User: The target is the stress-response A/B barrel domain-containing protein from Gammaproteobacteria.

Target sequence: MQKFLQILLLTGLFFTAFGAQAQTDQRVSHVVVVWLKEPGNVQMREKFIEASRALETVPGVISRHVSAVIPSERPKVDDTFDVAVTVTFKNVAALKKYMKSHKHKNMLKDKLKPLVNRVVVYNFGNQ

Starting minibinder: QPSFEDDEFEFMEESRRRNGGQLATAVVFDFTNDEEFEATFYSYYGPRRRRRRRYPLDDAYAWA

Here is the predicted structure of the unmutated complex.
Amino acid sequence: MQKFLQILLLTGLFFTAFGAQAQTDQRVSHVVVVWLKEPGNVQMREKFIEASRALETVPGVISRHVSAVIPSERPKVDDTFDVAVTVTFKNVAALKKYMKSHKHKNMLKDKLKPLVNRVVVYNFGNQ
Amino acid sequence: QPSFEDDEFEFMEESRRRNGGQLATAVVFDFTNDEEFEATFYSYYGPRRRRRRRYPLDDAYAWA
């Protein structure tokens, strides 16, 4: 009886640990690369970066970073953009809620879109 | 005509469905036109998929 209970406890702990490992990270990355209307213009880059910081406080954002490009001497490294943003969300539902939020939509329309020529957005993650 | 937001969410969901629930998409936005923007959607599951559409400038709310 007691050895049977010990085996069940060990087996249960093993399955619980294995199950927790299998239910893994659902985080979603949202990466935005931006070409401004005046390529390389420092004041326009700063204007984008400053306006963009308001989106750090939108619900569901785990982390957000926005910065100017770092120039590269390596030919295969694309340094032709002006500004890039990295955003991490708990899951896809949080990303969708961020995109739909009034704060995000209003910031885009009023402050960010008027500065921009081209954008590339990458969304990726485990589900 | 569907909005950009509707098309983006539909494209993301289809891509996830085809990729076993994993998200792997990109969107390229071109805002150089004064009346419309162009968006090109990419999915990186299986055969690469690409869809390009134009939208009124007011629809561009889902990329920052």

Advisor: All structures and binding outcomes here are computer predictions, not measurements.

User: Is the binder variant p.Glu5His/p.Gly21Gln/p.Phe31Met/p.Ala60Leu an upgrade or a downgrade?

Advisor: A large predicted downgrade. Originally, Glu5 in the binder's first helix forms a salt bridge with target Lys105, and loop residue Phe31 rests against target Lys113, Val116, Asn117 and Val119. Binder Gly21 and Ala60 only graze the target. The variant cannot be placed reliably, and no single replacement can be blamed.

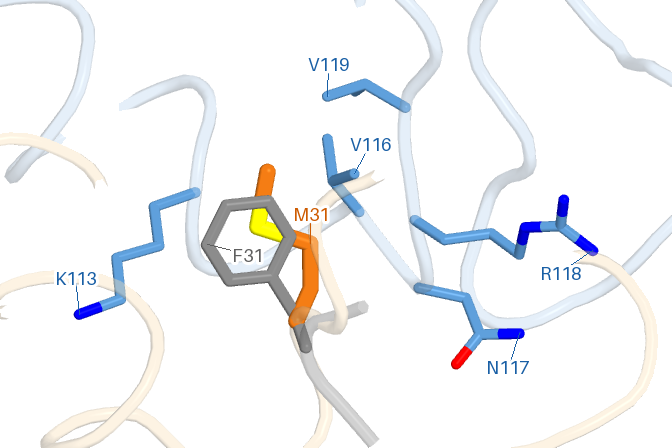
The p.Phe31Met site, with the old side chain gray, the new one orange, and target Lys113 and Val116 to Val119 blue. Here and below, any dashes link polar atoms that lie close in one sampled model; some don't hold up in repeat predictions, and the text doesn't count them.

User: State whether p.Met12Val/p.Asp30Tyr/p.Ala62Val/p.Trp63Arg is favourable or unfavourable.

Advisor: Strongly unfavourable in the prediction, with no dependable binding mode. Binder Trp63 had nestled among target Phe48, Leu108, Leu112, Lys113, Val116 and Val119, while the other three made little contact. Putting a charged arginine into that mostly hydrophobic patch is a plausible cause, though it is not isolated.

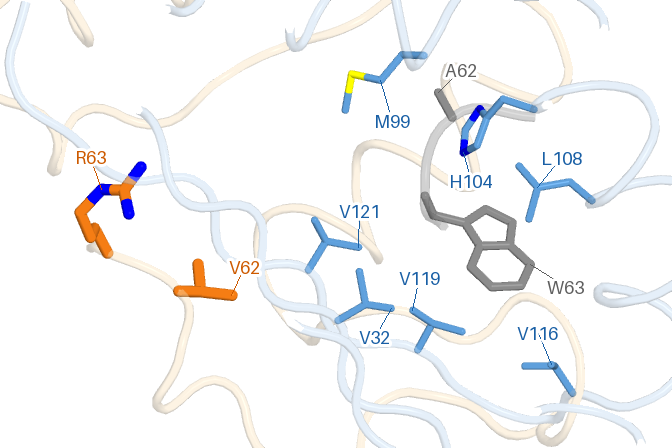
The p.Trp63Arg/p.Ala62Val sites, overlaid on the earlier pose, with target residues including Met99, His104, Leu108 and Val116.

User: Is p.Arg16Gln/p.Gln22Ala/p.Thr25Ser/p.Val28Thr bad news for binding?

Advisor: Yes, very bad news as modelled, leaving the binder's placement uncertain. Binder Arg16 had touched target Val92 and Gln127. In the binder's first strand, Gln22 was peripheral, Thr25 paired backbones with target Asn123, and Val28 met target Val120. Serine's lower strand preference and a more polar position 28 might weaken this pairing.

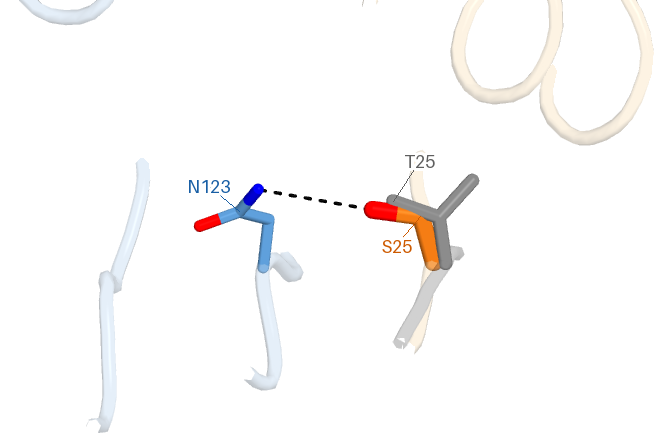
The p.Thr25Ser site with target Asn123.

User: What's the likely effect of p.Val27Tyr/p.Ala60Gln?

Advisor: Likely a large loss in binding. Binder Tyr27 keeps the backbone hydrogen bond to target Val121 and adds packing against it. Loop position 60 goes from brushing target Lys113 to lying against target Lys105, and binder Ala64 gains a hydrogen bond to target Arg64. These contacts don't explain the loss.

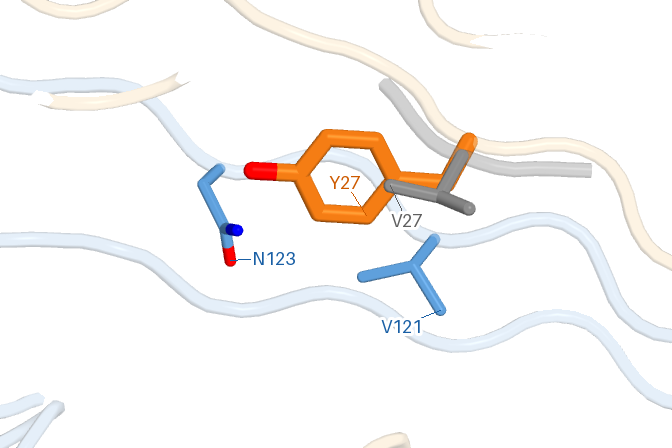
The p.Val27Tyr site with target Val121 and Asn123.

User: Is p.Thr32His/p.Tyr61Gln an upgrade or a downgrade?

Advisor: A steep computed downgrade. Both are binder loop residues: Thr32 had leaned on target Asn117, and Tyr61 on target Lys109. Losing either contact could matter, but the variant gives no trustworthy complex to inspect.

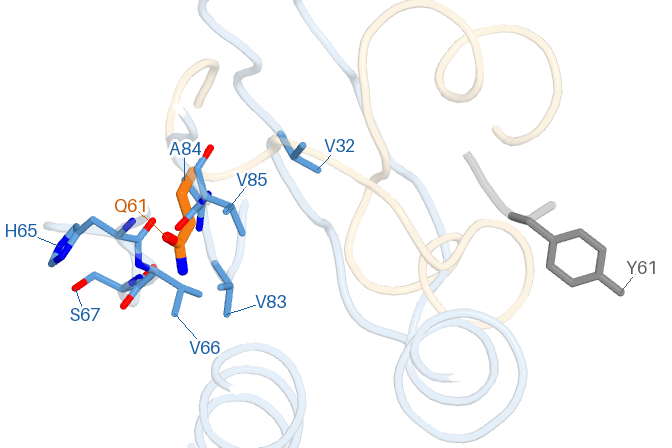
The p.Tyr61Gln site, overlaid on the earlier pose, with target residues including Val32, His65 and Val83.

User: State whether p.Phe29Leu is favourable or unfavourable.

Advisor: Favourable by prediction, so it replaces the starting binder as the best design so far. This strand position keeps its backbone hydrogen bond and packing with target Val119 but stops touching target Val121. The smaller hydrophobic side chain may fit more comfortably, although no new contact accounts for the gain.

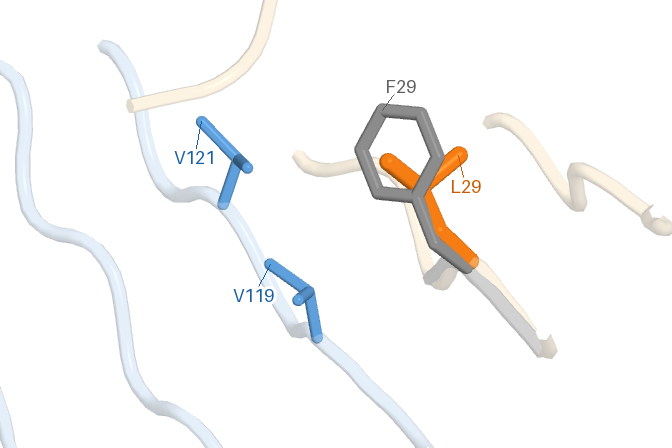
The p.Phe29Leu site with target Val119 and Val121.

User: Is adding p.Glu8Tyr/p.Leu57Ala bad news?

Advisor: No, it's predicted good news, and both replacements carry forward. On the binder's helix, Glu8 hardly reached target Met99 and Asn123; Tyr8 packs against the first and hydrogen-bonds to the second. Loop position 57 only skims target Lys113 either way. Binder Met12, Glu13 and Ala64 gain packing, while Trp63 loses some. Tyrosine's ring and hydroxyl seem suited to this mixed surface, but the credit belongs to the pair.

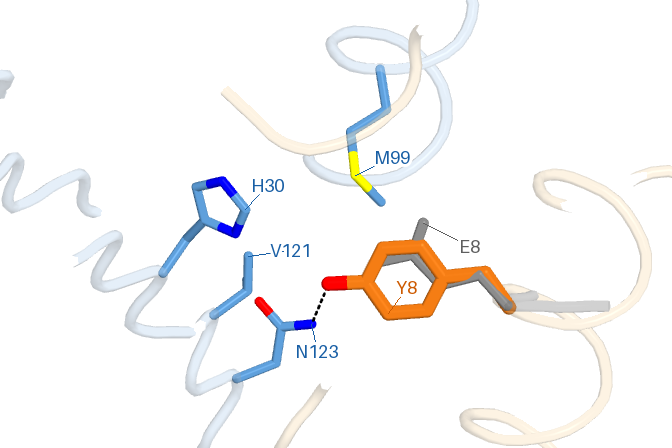
The p.Glu8Tyr site with target His30, Met99, Val121 and Asn123.

User: What's the likely effect of p.Glu5Asp/p.Phe9Trp/p.Phe31Glu/p.Ala64Leu?

Advisor: Likely a major loss, with no reliable docking. The shorter Asp5 may miss target Lys105, and Trp9 may crowd the spot Phe9 occupied on target Lys96, Met99 and Lys100. Glu31 puts charge where a binder ring had packed, and Leu64 enlarges the binder's last residue beside target His104 and Leu108. Any of these could contribute.

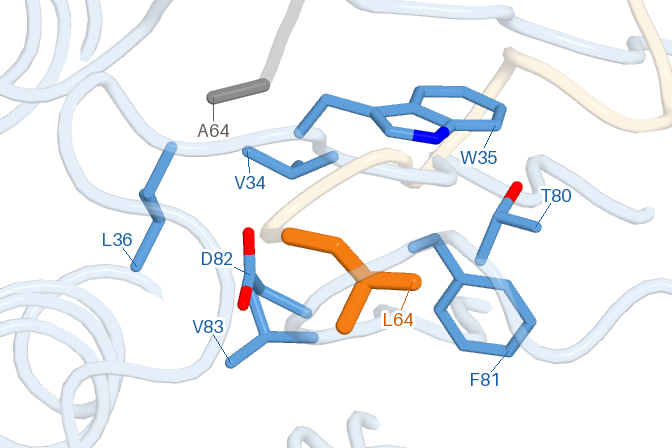
The p.Ala64Leu site, overlaid on the earlier pose, with target Val34 to Leu36 and Thr80 to Val83.

User: Is p.Gly21Gln/p.Ala26Met an upgrade or a downgrade?

Advisor: A large modelled downgrade, without a convincing complex. Binder Gly21 had made a backbone hydrogen bond with target Gln127, and Ala26 had sat against target Tyr122. Longer side chains might disturb either the loop or the strand.

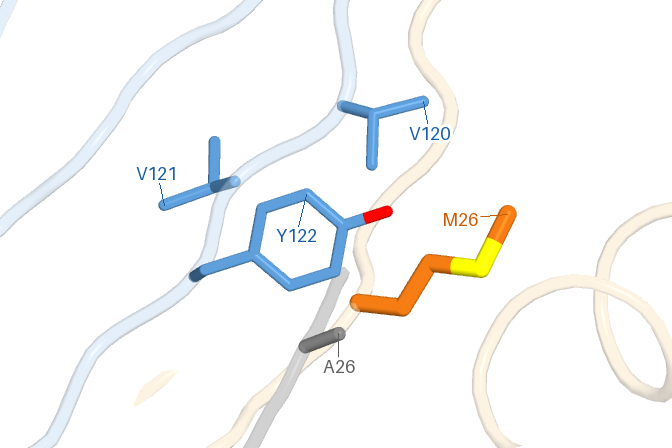
The p.Ala26Met site with target Val120, Val121 and Tyr122.

User: State whether p.Glu13Asp/p.Arg16Ile/p.Gln22Arg/p.Val27Ile is favourable or unfavourable.

Advisor: Favourable as computed, and all four join the best design so far. Asp13 keeps the salt bridge to target Lys96 with less packing. Ile16 still meets target Val92 and trades a hydrogen bond to target Gln127 for packing. Arg22 loses the hydrogen bond to target Asn126, while Ile27 preserves backbone pairing with target Val121. Removing the positive Arg16 near target Lys96 may help, but the contributions cannot be separated.

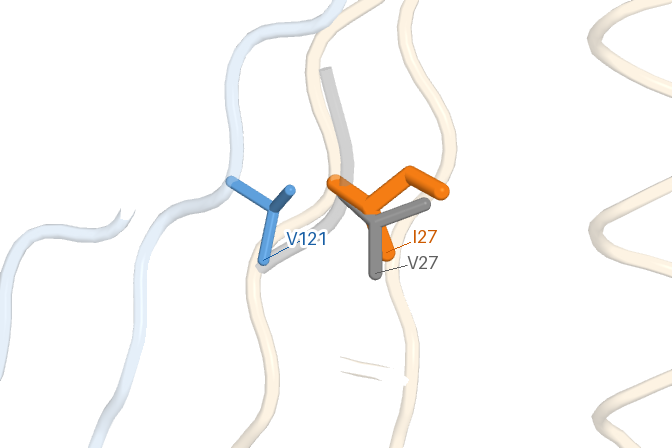
The p.Val27Ile site with target Val121.

User: Is p.Ala57Met bad news for binding?

Advisor: No, the prediction is neither good nor bad, so Ala57 stays. The alanine had no lasting contact, whereas methionine reaches target Lys113. Touching a flexible lysine from this loop apparently adds little.

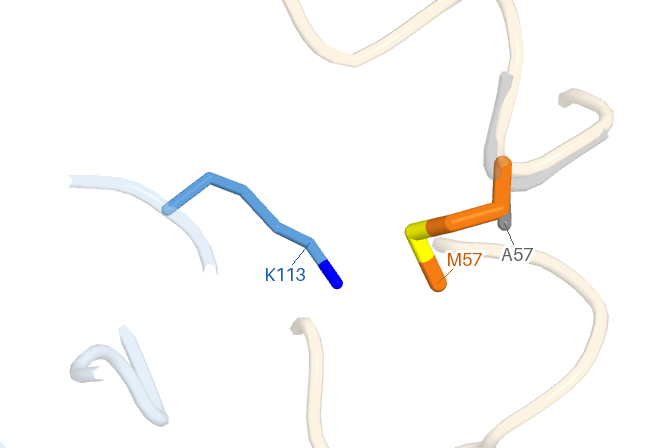
The p.Ala57Met site with target Lys113.

User: What's the likely effect of p.Tyr8Met/p.Phe9Arg/p.Gly21His/p.Ala64His?

Advisor: Likely no real change, and none is kept. Met8 loses the hydrogen bond to target Asn123, Arg9 brings positive charge near target Lys96 and Lys100, and binder Glu5 loses its salt bridge. His21 retains the backbone bond to target Gln127. His64 reaches further, packing against target residues including Phe48, Leu55 and Leu112 and hydrogen-bonding to target Ser52 and Arg64. Gains and losses may cancel.

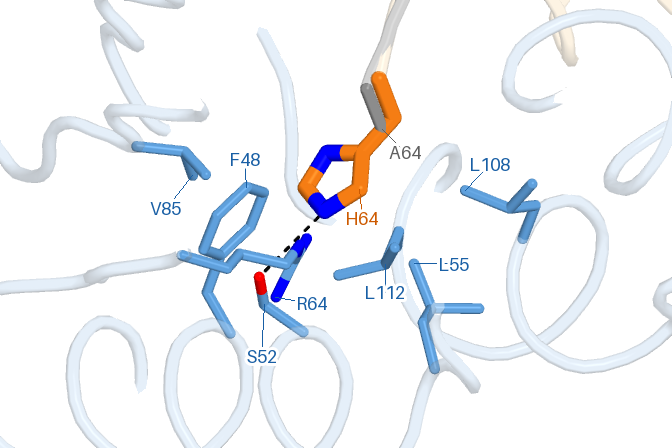
The p.Ala64His site with target residues including Phe48, Ser52, Leu55, Arg64 and Leu112.

User: Is p.Glu5Arg an upgrade or a downgrade?

Advisor: A severe predicted downgrade, with no well-defined placement. The salt bridge to target Lys105 is no longer possible. Since the previous variant lost that bridge without an overall penalty, repulsion between arginine and the target's lysines may be part of the cost.

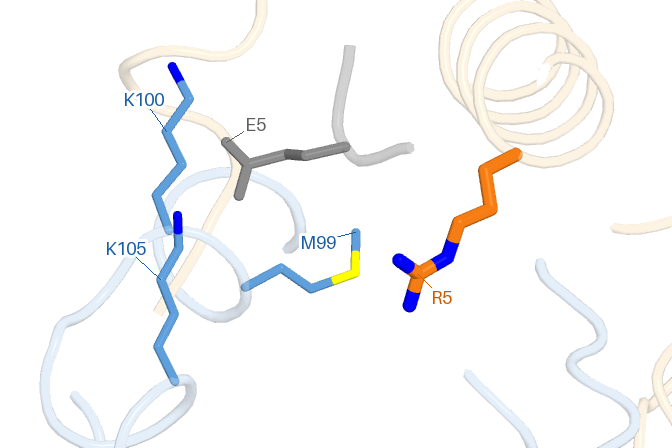
The p.Glu5Arg site, overlaid on the earlier pose, with target Met99, Lys100 and Lys105.

User: State whether p.Tyr42Leu is favourable or unfavourable.

Advisor: Neither; it looks neutral in the prediction and is not adopted. Position 42 lies in the binder's second strand, where neither side chain makes persistent contact with the target.

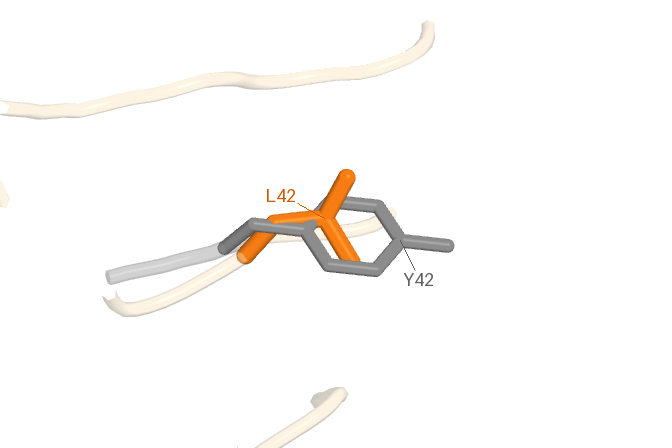
The p.Tyr42Leu site, with no target residue close enough to draw.

User: Is p.Gly21Asn bad news?

Advisor: Yes, it is expected to be very bad news, and the bound arrangement becomes uncertain. Binder Gly21 had paired its backbone with target Gln127, and glycine's flexibility may help that loop. Yet histidine kept the bond alongside other replacements, so glycine is not strictly required, and the contacts don't explain the difference.

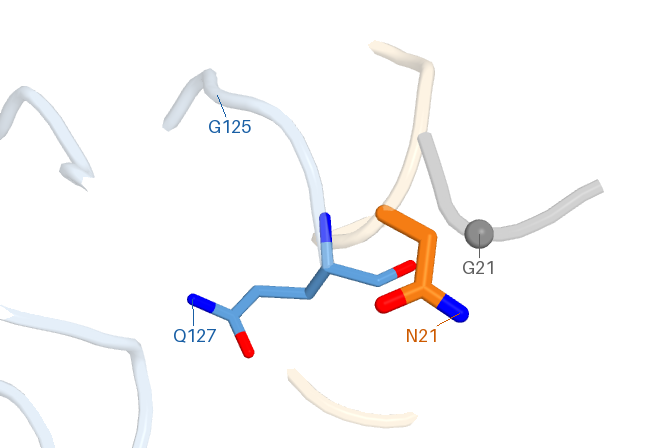
The p.Gly21Asn site with target Gly125 and Gln127.

User: What's the likely effect of p.Thr25Tyr?

Advisor: Likely a loss in binding. Tyrosine touches and hydrogen-bonds to target Asn123, but the backbone-to-backbone bond that threonine made there disappears. Binder Met12 also shifts its packing from target Asn123 to Val92. This suggests that regular strand pairing is worth more here than extra side-chain contact.

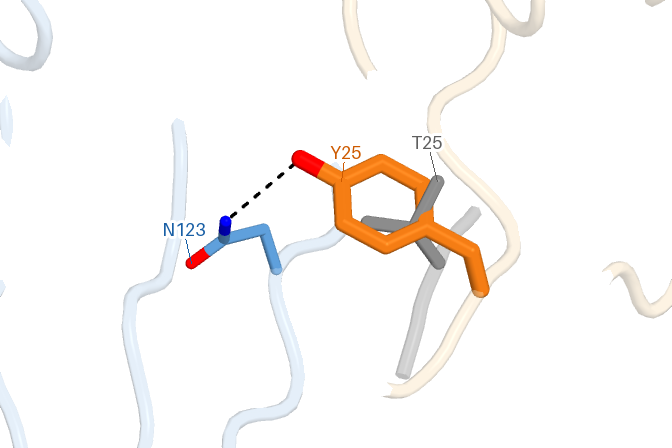
The p.Thr25Tyr site with target Asn123.

User: Is p.Glu5Arg/p.Ala57Met an upgrade or a downgrade?

Advisor: A large computed downgrade, with no credible complex. Alone, p.Ala57Met looked neutral and p.Glu5Arg very harmful, so the charge reversal facing target Lys105 is the probable cause.

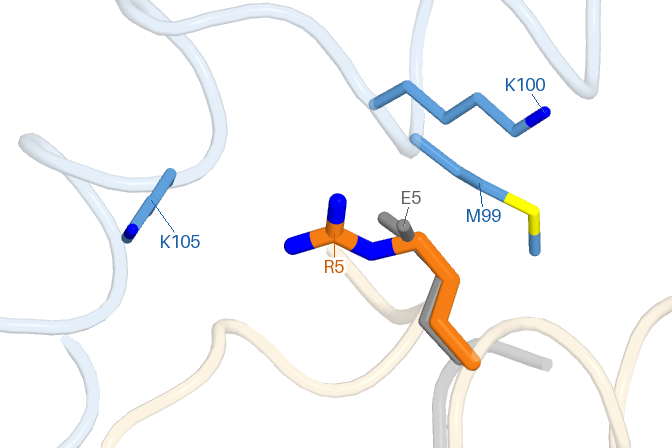
The p.Glu5Arg site with target Met99, Lys100 and Lys105.

User: State whether p.Leu23Ala/p.Ala64Thr is favourable or unfavourable.

Advisor: Strongly unfavourable as modelled, and the binder shifts on the target. Ala23 keeps the backbone bond to target Gly125 but loses leucine's packing against target Val28, Asn123 and Phe124. Thr64 touches target His104, giving up the hydrogen bonds to target Arg64, Tyr98 and His104 and the contact with Leu108. Two separate anchors appear to loosen together.

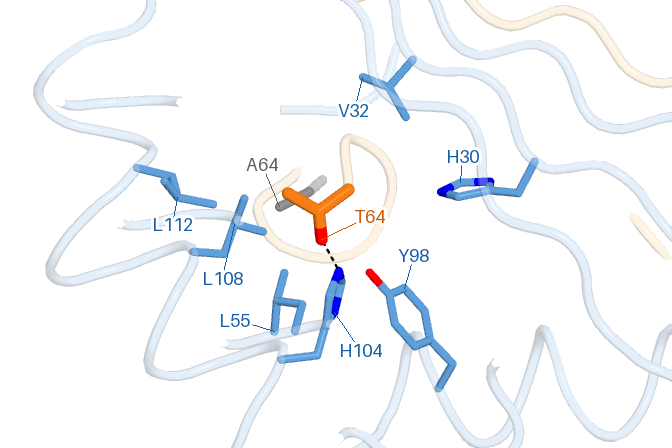
The p.Ala64Thr site with target residues including His30, Tyr98, His104 and Leu108.

User: Is p.Tyr61Asp bad news for binding?

Advisor: No, it's predicted to be neither good nor bad, and Tyr61 stays. The ring lay across target Lys105, Leu108, Lys109 and Lys113; aspartate contacts only Lys105, forming a salt bridge. Attraction to this basic patch may offset the lost packing.

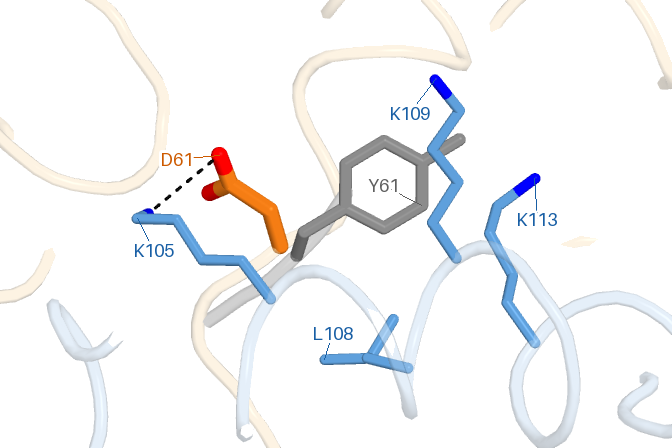
The p.Tyr61Asp site with target Lys105, Leu108, Lys109 and Lys113.

User: Which design is best overall?

Advisor: The one carrying p.Glu8Tyr/p.Glu13Asp/p.Arg16Ile/p.Gln22Arg/p.Val27Ile/p.Phe29Leu/p.Leu57Ala. It is predicted to bind far better than the starting binder, with a confidently modelled interface.

Final sequence: QPSFEDDYFEFMDESIRRNGGRLATAIVLDFTNDEEFEATFYSYYGPRRRRRRRYPADDAYAWA

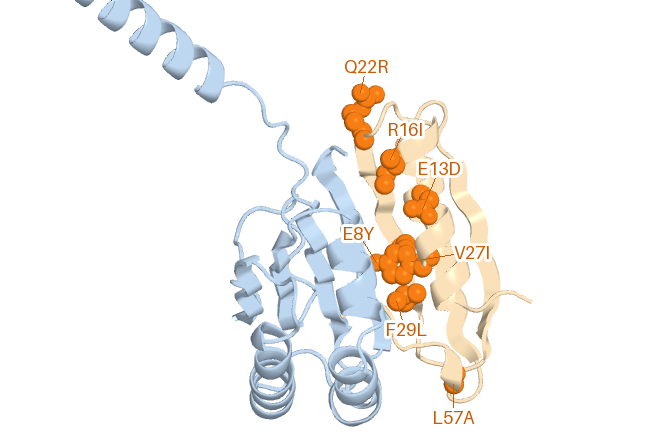
The whole final complex, with the target pale blue, the binder pale orange, and side chains that differ from the start as orange spheres.

User: What does this target want from a binder?

Advisor: The predictions favour a strand whose backbone pairs with target Asn117 through Gln127, using binder positions 21, 23, 25, 27, 29 and 31. Glycine suits 21, threonine suits 25, and leucine beats phenylalanine at 29. Binder Leu23, Ala26, Val28 and Phe31 supply hydrophobic packing, though they were only changed alongside other positions.

On the binder's helix, they favour acidic residues at 5 and 13 facing target Lys105 and Lys96, with Tyr8, Phe9, Met12 and Ile16 covering the surface around target Val92, Leu95 and Met99. At the binder's tail, they favour Trp63 in the hydrophobic patch around target Leu108 and Val116, tyrosine or aspartate at 61, and a last residue that keeps backbone hydrogen bonds to the target.

They argue against arginine at 5, asparagine at 21 and tyrosine at 25. Less certainly, because the evidence comes from combined replacements, they also discourage charge at 31 or 63, tyrosine at 27 and trimming Leu23.